The target was a DUF1413 domain-containing protein from Listeria booriae, possibly a single domain of it. Its binding site was mostly helical, with the nonpolar L4, V8, A9, L49 and A52 lying among the polar N5, S44 and N45 and the charged D12, K41 and D48. Loops contributed M1, T3, E54 and E56. That numbering is the target's own, and the binder was numbered separately.Target sequence: MITLNELVAKCDTLDSQQKFRCRDLVAAVDWNREKRGKRIKIGSNFFDLVEAGEIEGVKALEKDSQNAQVYIKE

Starting binder: MSKKERRLRIARKLKRLLEEGSDIEAAVEEAVEEAEDYGDNELEPFLNIVGVRGLRIAKETGGDEEEVRRQLKEILDEYIEEVERSSQ

In silico complex, binder last:
Amino acid sequence: MITLNELVAKCDTLDSQQKFRCRDLVAAVDWNREKRGKRIKIGSNFFDLVEAGEIEGVKALEKDSQNAQVYIKE
Amino acid sequence: MSKKERRLRIARKLKRLLEEGSDIEAAVEEAVEEAEDYGDNELEPFLNIVGVRGLRIAKETGGDEEEVRRQLKEILDEYIEEVERSSQ
């Protein structure tokens, strides 16, 4: 199961200026194991943390051409 | 039960679990699930923040679980006081 804390902790491993989506923070097999509704919920919760300034050095960018929320590690 | 009363119940239960030595991540997850079941769009984000701050404190203190519990309880006490003073 993918947890919000796992995603937040993974942000510490990112390089400066690295762009990413939530799914990029975990192994593809773990992400694909989750039901779609769960993936939407955890993505929404992650976005809320970023916008609240609770994830150091992470900013939200515009959604990409596939409507996925993109972030950048500063 | 009113929104105010539910928020107090959830926050006080989480505080009690932290005082009793329950697993911090599991206790926060339970509180988040309760808020989610209620559809409380303000409480759920707050509880997610509590969980993430617990992670930060643990990292900063080298895993000092007692200090993590102490600081999270302070955050919860502050929230409880604010909710108790609300006119709702």
């Amino acid at each position: 199961m993918i947890t919000l804390n796992e995603l937040v902790a993974k942000c510490d491993t990112l390089d400066s200026q690295q762009k990413f989506r939530c799914r990029d923070l975990v192994a593809a097999v773990d992400w694909n194991r989750e039901k779609r509704g769960k993936r939407i919920k955890i993505g929404s919760n992650f976005f809320d943390l970023v916008e609240a300034g609770e994830i150091e050095g992470v900013k939200a960018l515009e959604k990409d051409s596939q409507n996925a929320q993109v972030y950048i590690k500063e | 039960m009113s929104k105010k009363e539910r928020r107090l119940r959830i926050a006080r239960k989480l505080k009690r679990l932290l005082e009793e030595g329950s697993d911090i991540e599991a206790a926060v997850e339970e509180a988040v699930e309760e808020a989610e079941d209620y559809g409380d769009n303000e409480l759920e984000p707050f509880l997610n923040i509590v969980g993430v701050r617990g992670l930060r404190i643990a990292k900063e203190t080298g895993g000092d679980e007692e200090e993590v519990r102490r600081q999270l309880k302070e955050i919860l006490d502050e929230y409880i006081e604010e909710v108790e003073r609300s006119s709702q």

The binder was an 88-residue helical miniprotein, and at the start it could not be placed on the target with confidence. Nothing was measured at the bench: all structures and changes in binding were computed. Each design applied one or two swaps to the incumbent, the best binder so far, and was compared with it.

## Design 1: positions 36 and 49

Swapping E to A at position 36 and I to Y at position 49 gave a predicted loss. The first removed a charge from the binder's second helix, and the second put an aromatic ring on its third. Neither version had a reliable pose, so contacts could not explain the result. The starting binder remained the incumbent.

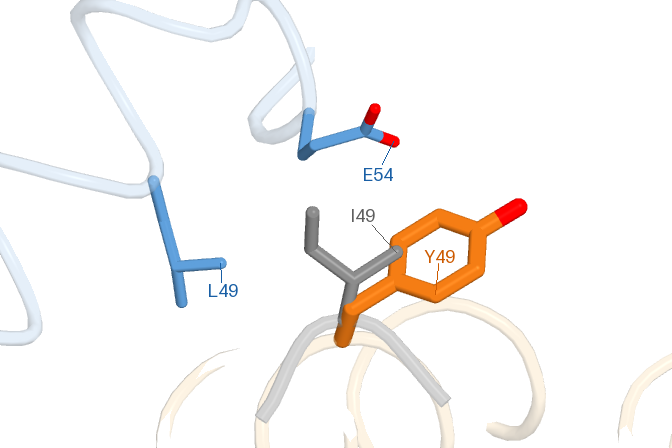
I to Y at binder position 49 near target L49 and E54, with the old side chain gray, the new one orange and target residues blue. The close-ups each come from a single predicted structure, whose polar contacts are dashed; some don't hold up in repeat predictions, and the text doesn't count them.

## Design 2: position 45

P to L at position 45 brought a large predicted gain. The binder now took up a credible pose, with its L45, in the third helix, resting against target D48. Proline lacks a backbone amide hydrogen and can distort a helix, so leucine may have both steadied the helix and supplied packing surface. This became the incumbent.

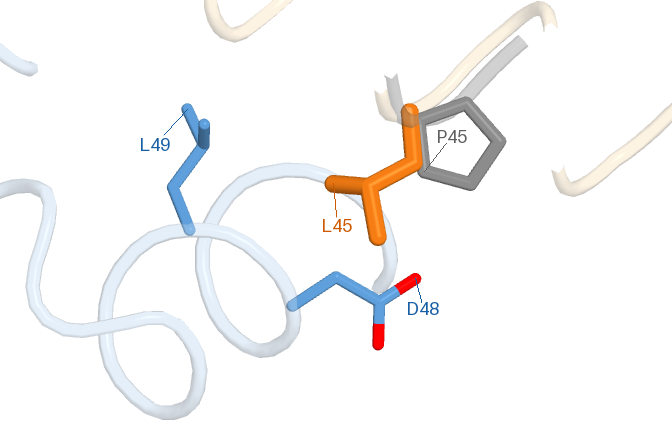
P to L at binder position 45, with target D48 and L49.

## Design 3: positions 25 and 41

A predicted loss followed E to T at position 25 and N to D at position 41. Residue 25 only grazed target N5 in either form. The new D41 brushed target K41, and binder E44 gained a hydrogen bond to target N45. These small additions did not account for the loss, and neither swap was kept.

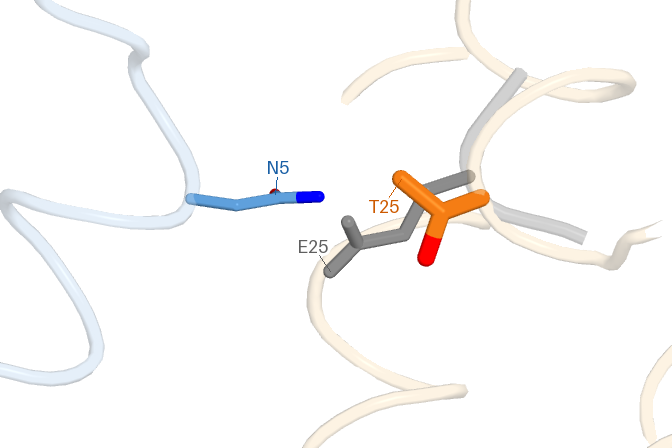
E to T at binder position 25, with target N5.

## Design 4: position 48

Changing N to Q at position 48 caused a large predicted loss. Binder N48, on the third helix, had packed against target L4, but with glutamine the pose became uncertain. The two amides differ by one methylene group, which suggested little room for extra length here. Asparagine stayed.

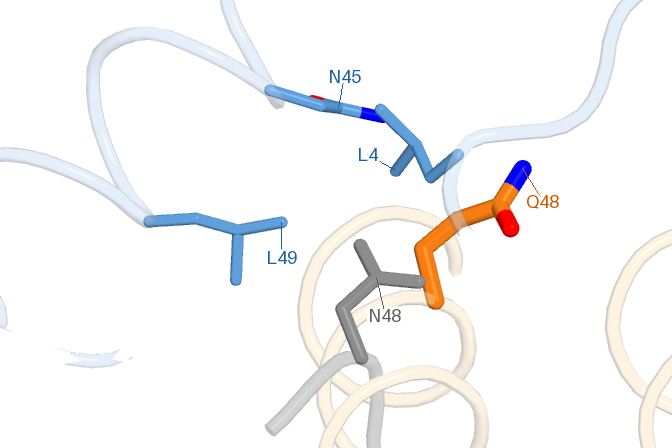
N to Q at binder position 48, with target L4, N45 and L49.

## Design 5: position 49

With I to H at position 49, the predicted loss was large. Binder I49 had lain against target E54, whereas the histidine version had no dependable placement. A flat, polar ring was probably a poor substitute for a branched hydrocarbon at this spot. The incumbent stood.

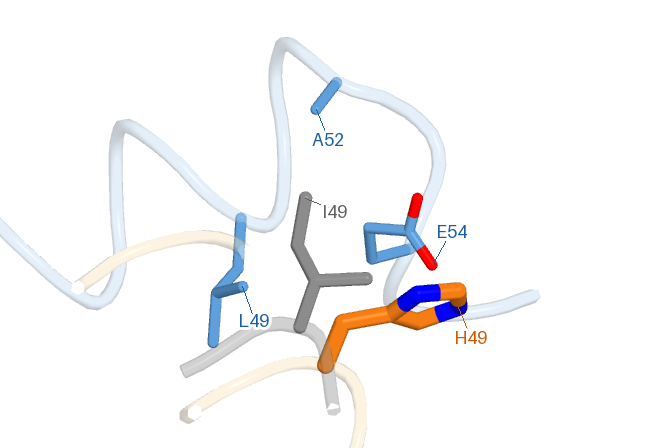
I to H at binder position 49, with target L49, A52 and E54.

## Design 6: positions 36 and 84

E to D at position 36, together with E to K at position 84, left predicted binding essentially unchanged. Binder E36 had packed against target K41, and the shorter aspartate formed a salt bridge with it. Position 84, on the fourth helix, made no lasting target contact either way. The new ion pair brought no net benefit in this combination, and neither swap was retained.

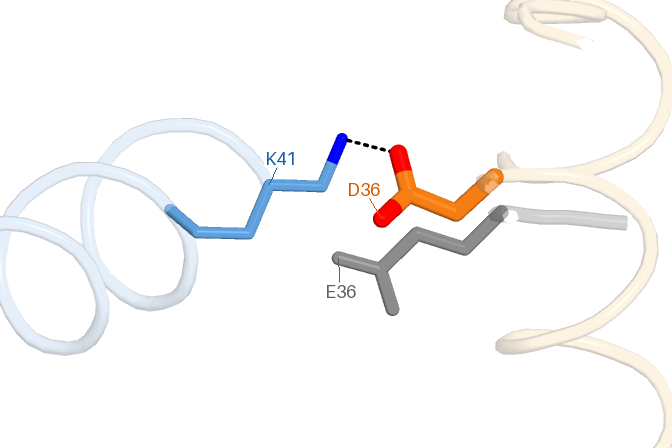
E to D at binder position 36, with target K41.

## Design 7: position 48

The swap of N to R at position 48 produced a predicted loss. Arginine kept the contact with target L4 and also reached target N45, but binder E36 no longer packed against target K41. As with glutamine, a longer side chain may have disturbed the surrounding fit. The swap was dropped.

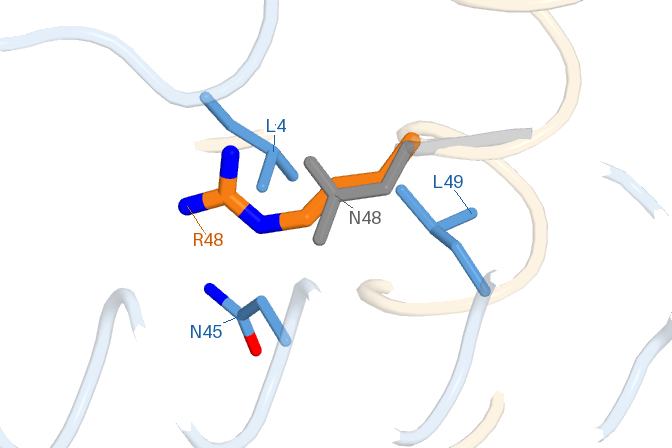
N to R at binder position 48, with target L4, N45 and L49.

## Design 8: positions 25 and 55

Combining E to Y at position 25 with L to V at position 55 led to a large predicted loss. Residue 25 still just skimmed target N5, and valine packed against N5 as leucine had. Binder R56 switched its salt bridge from target E54 to target E56. Valine is smaller and less comfortable in a helix, but the contacts did not single out either swap, and both were discarded.

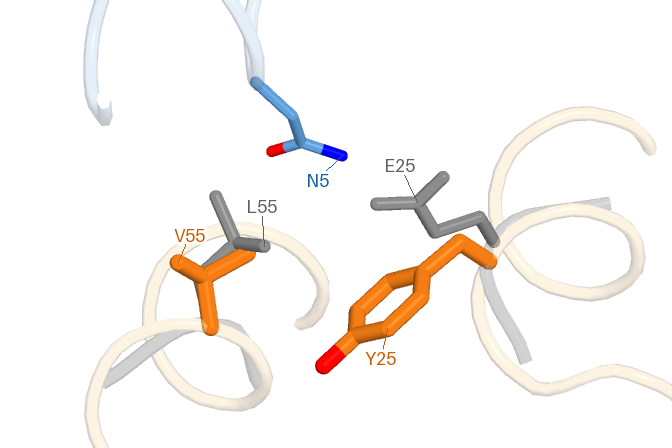
L to V at binder position 55 and E to Y at position 25, with target N5.

## Design 9: positions 36 and 44

E to R at position 36 and E to R at position 44 amounted to a predicted loss. Binder R36 still packed against target K41 and hydrogen-bonded to its backbone and to target S44 and N45. Binder R44 paired with target D48, where the glutamate had paired with target K41.

Elsewhere, binder E25 engaged target T3 and binder E33 formed a salt bridge with target K41, while binder N48 left target L4. The new polar contacts apparently did not make up for those surrendered, and the incumbent held.

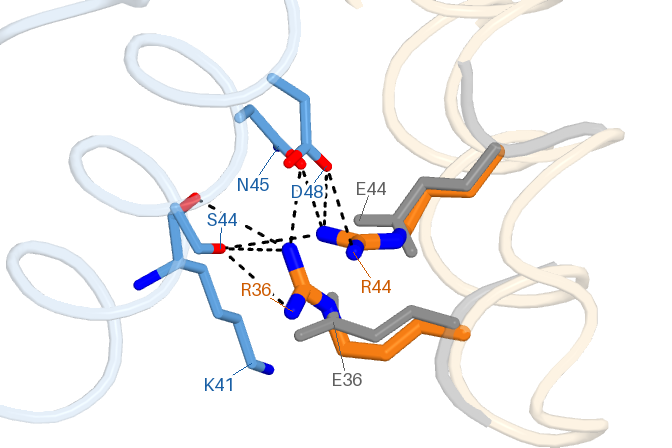
E to R at binder positions 36 and 44, with the old binder laid onto the new pose beside target K41, S44, N45 and D48.

## Design 10: positions 41 and 55

Pairing N to R at position 41 with L to Y at position 55 yielded a predicted gain. Binder residue 41 had no stable target contact before or after. At 55, leucine had packed only against target N5, while tyrosine also covered V8 and A9. Binder R56 lost its salt bridge and backbone hydrogen bond to target E54.

A broad ring over a small nonpolar patch was a plausible source of the gain, although the swaps were not tested separately. Both passed into the new incumbent.

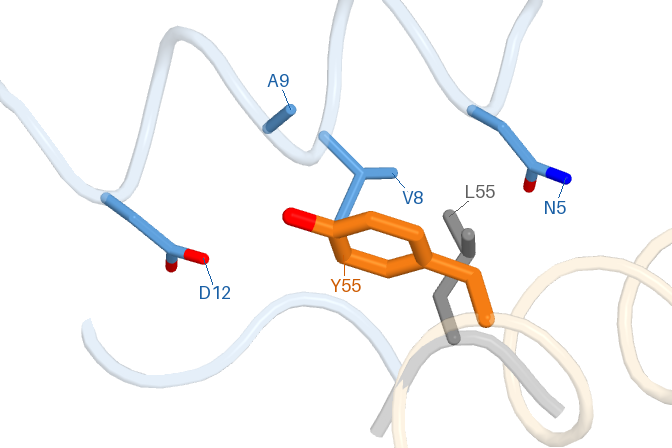
L to Y at binder position 55, with target N5, V8, A9 and D12.

## Design 11: positions 41 and 44

There was no clear predicted change from R to Y at position 41 and E to T at position 44. Binder residue 41 remained without a regular partner. Threonine gave up the salt bridge from binder E44 to target K41 and only brushed target N45. Meanwhile binder E36 hydrogen-bonded to target N45 and binder N48 packed against target L49, perhaps compensating. The incumbent was unchanged.

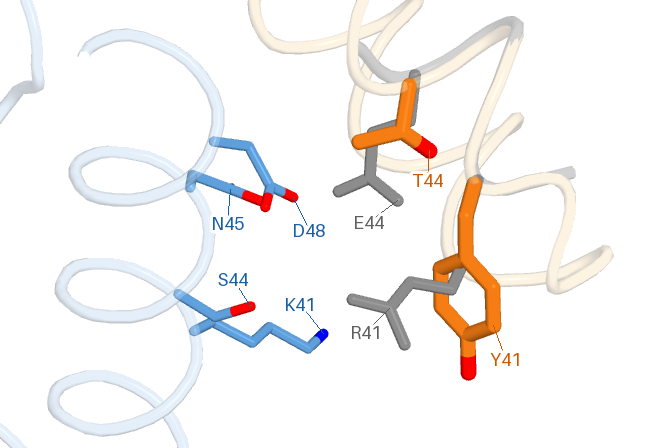
E to T at binder position 44 and R to Y at position 41, with target K41, S44, N45 and D48.

## Design 12: positions 36 and 55

E to I at position 36 and Y to L at position 55 resulted in a predicted loss. Isoleucine hardly reached target K41 and had no charge to complement it. Leucine kept target N5 but uncovered V8 and A9. Either thinned contact could have been responsible, and neither swap survived.

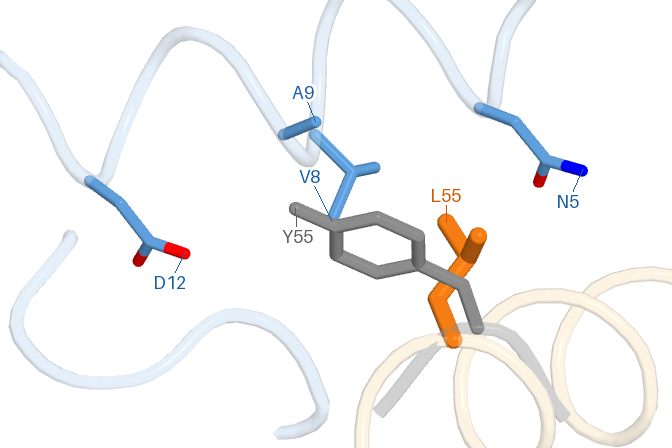
Y to L at binder position 55, with target N5, V8, A9 and D12.

## Design 13: positions 36 and 56

A large predicted loss came with E to D at position 36 and R to E at position 56. Aspartate again formed a salt bridge with target K41. Binder R56 had been paired with target D12, and the glutamate replacing it found no steady partner. Since D36 had been tolerated in design 6, the likelier cause was placing an acid near target D12 and E56. Both swaps were set aside.

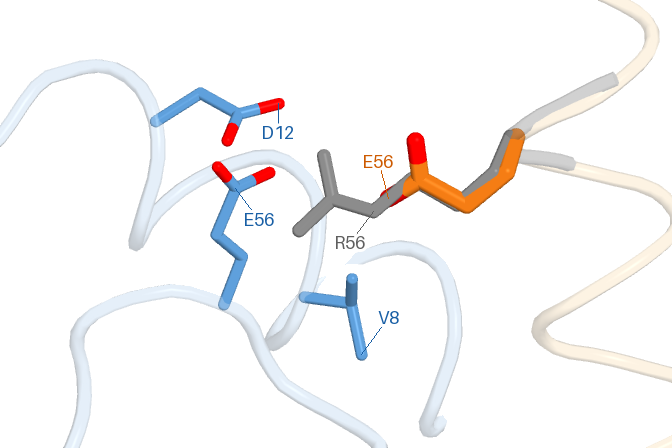
R to E at binder position 56, with target V8, D12 and E56.

## Design 14: position 33

E to A at position 33 was about neutral for predicted binding. Neither side chain, on the second helix, held a target contact. Binder R41 gained a salt bridge to target D48 but also came close to the positive target K41, effects that may have offset each other. The incumbent kept its glutamate.

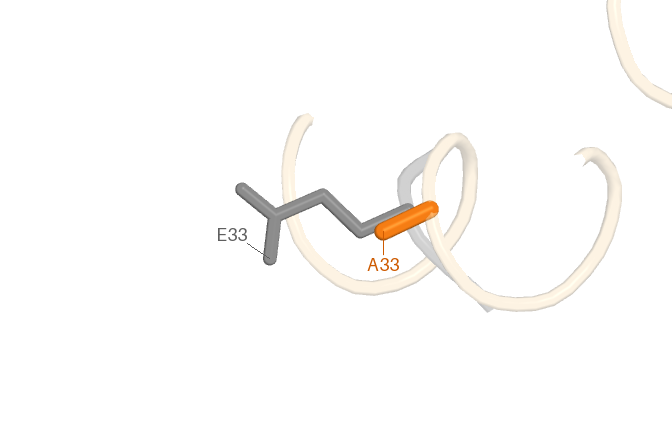
E to A at binder position 33, with no target residue near enough to draw.

## Design 15: positions 29 and 36

Swapping E to M at position 29 and E to D at position 36 delivered a predicted gain. Binder E29 had lacked a stable partner, whereas the flexible, nonpolar methionine packed against target M1. Binder D36 formed its salt bridge with target K41, and binder R41 gained one with target D48.

The neutral result of design 6 hinted that methionine mattered more, but it was never tried alone. This design became the incumbent.

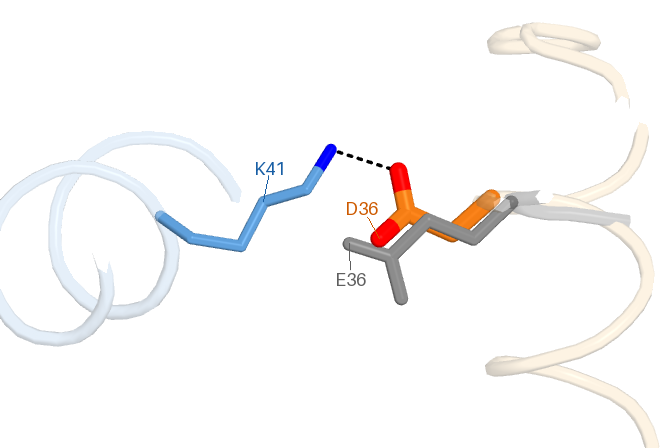
E to D at binder position 36, with target K41.

## Design 16: positions 75 and 82

Predicted binding held roughly level after I to L at position 75 and E to K at position 82. Both lay on the binder's fourth helix and had no sustained contact with the target in either form, which probably explained the indifference. Neither was adopted.

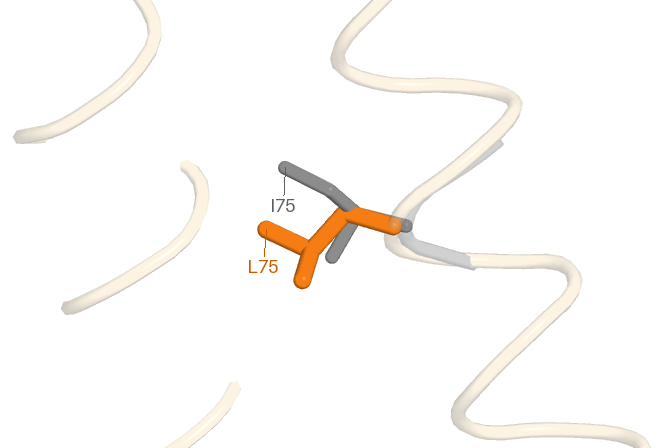
I to L at binder position 75, with no target residue near enough to draw.

## Design 17: positions 53 and 55

R to H at position 53 with Y to R at position 55 incurred a large predicted loss. Histidine, shorter and mostly uncharged, lost the salt bridge that binder R53 had made with target E54. Binder Y55 had packed against target V8 and A9 and hydrogen-bonded to D12, while arginine retained only A9. Two contact points weakened together, so their shares of the loss were unknown. The incumbent stayed.

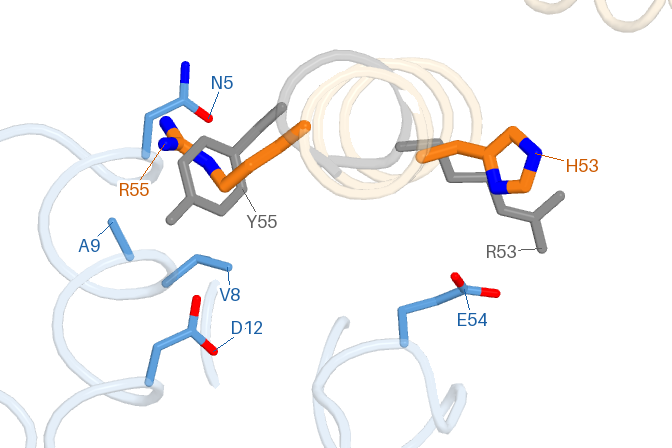
Y to R at binder position 55 and R to H at position 53, with target N5, V8, A9, D12 and E54.

## What the predictions favored

The best binder was design 15, a large predicted gain over the start, with a confidently modelled interface. It carried P to L at position 45, N to R at 41, L to Y at 55, E to M at 29 and E to D at 36.

Final binder: MSKKERRLRIARKLKRLLEEGSDIEAAVMEAVEEADDYGDRELELFLNIVGVRGYRIAKETGGDEEEVRRQLKEILDEYIEEVERSSQ

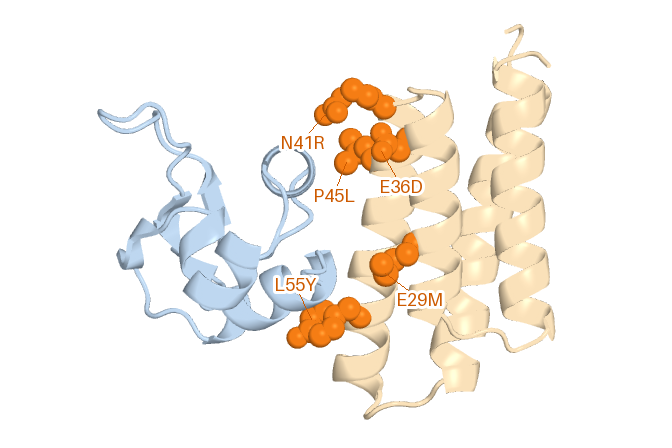
The whole final complex, with the target pale blue, the binder pale orange and side chains that differ from the start as orange spheres.

The predictions favored an interface carried by the binder's third helix, with close packing along its middle. That meant leucine at 45 against target D48, a short amide at 48 against target L4, and isoleucine at 49 against target E54. Binder V52, never varied, packed against target V8 and L49. Tyrosine suited 55, where it covered target V8 and A9 and hydrogen-bonded to D12. From the second helix, nonpolar methionine at 29 reached target M1.

Complementary charges flanked the packing. Binder R53 paired with target E54, and binder R56 and the untested K59 with target D12. At the other end, binder D36 and E44 met target K41, while binder R41 paired with target D48 despite lying near that lysine. The charges at 41 and 44 appeared more negotiable, since they could be replaced together without a clear predicted loss.

The predictions argued against proline at 45, longer side chains at 48 and histidine at 49. On the evidence of paired swaps, they also disfavored an acid at 56, histidine at 53, small aliphatic residues or arginine at 55, and arginines at both 36 and 44. Swaps at 33 and on the fourth helix offered no evident advantage.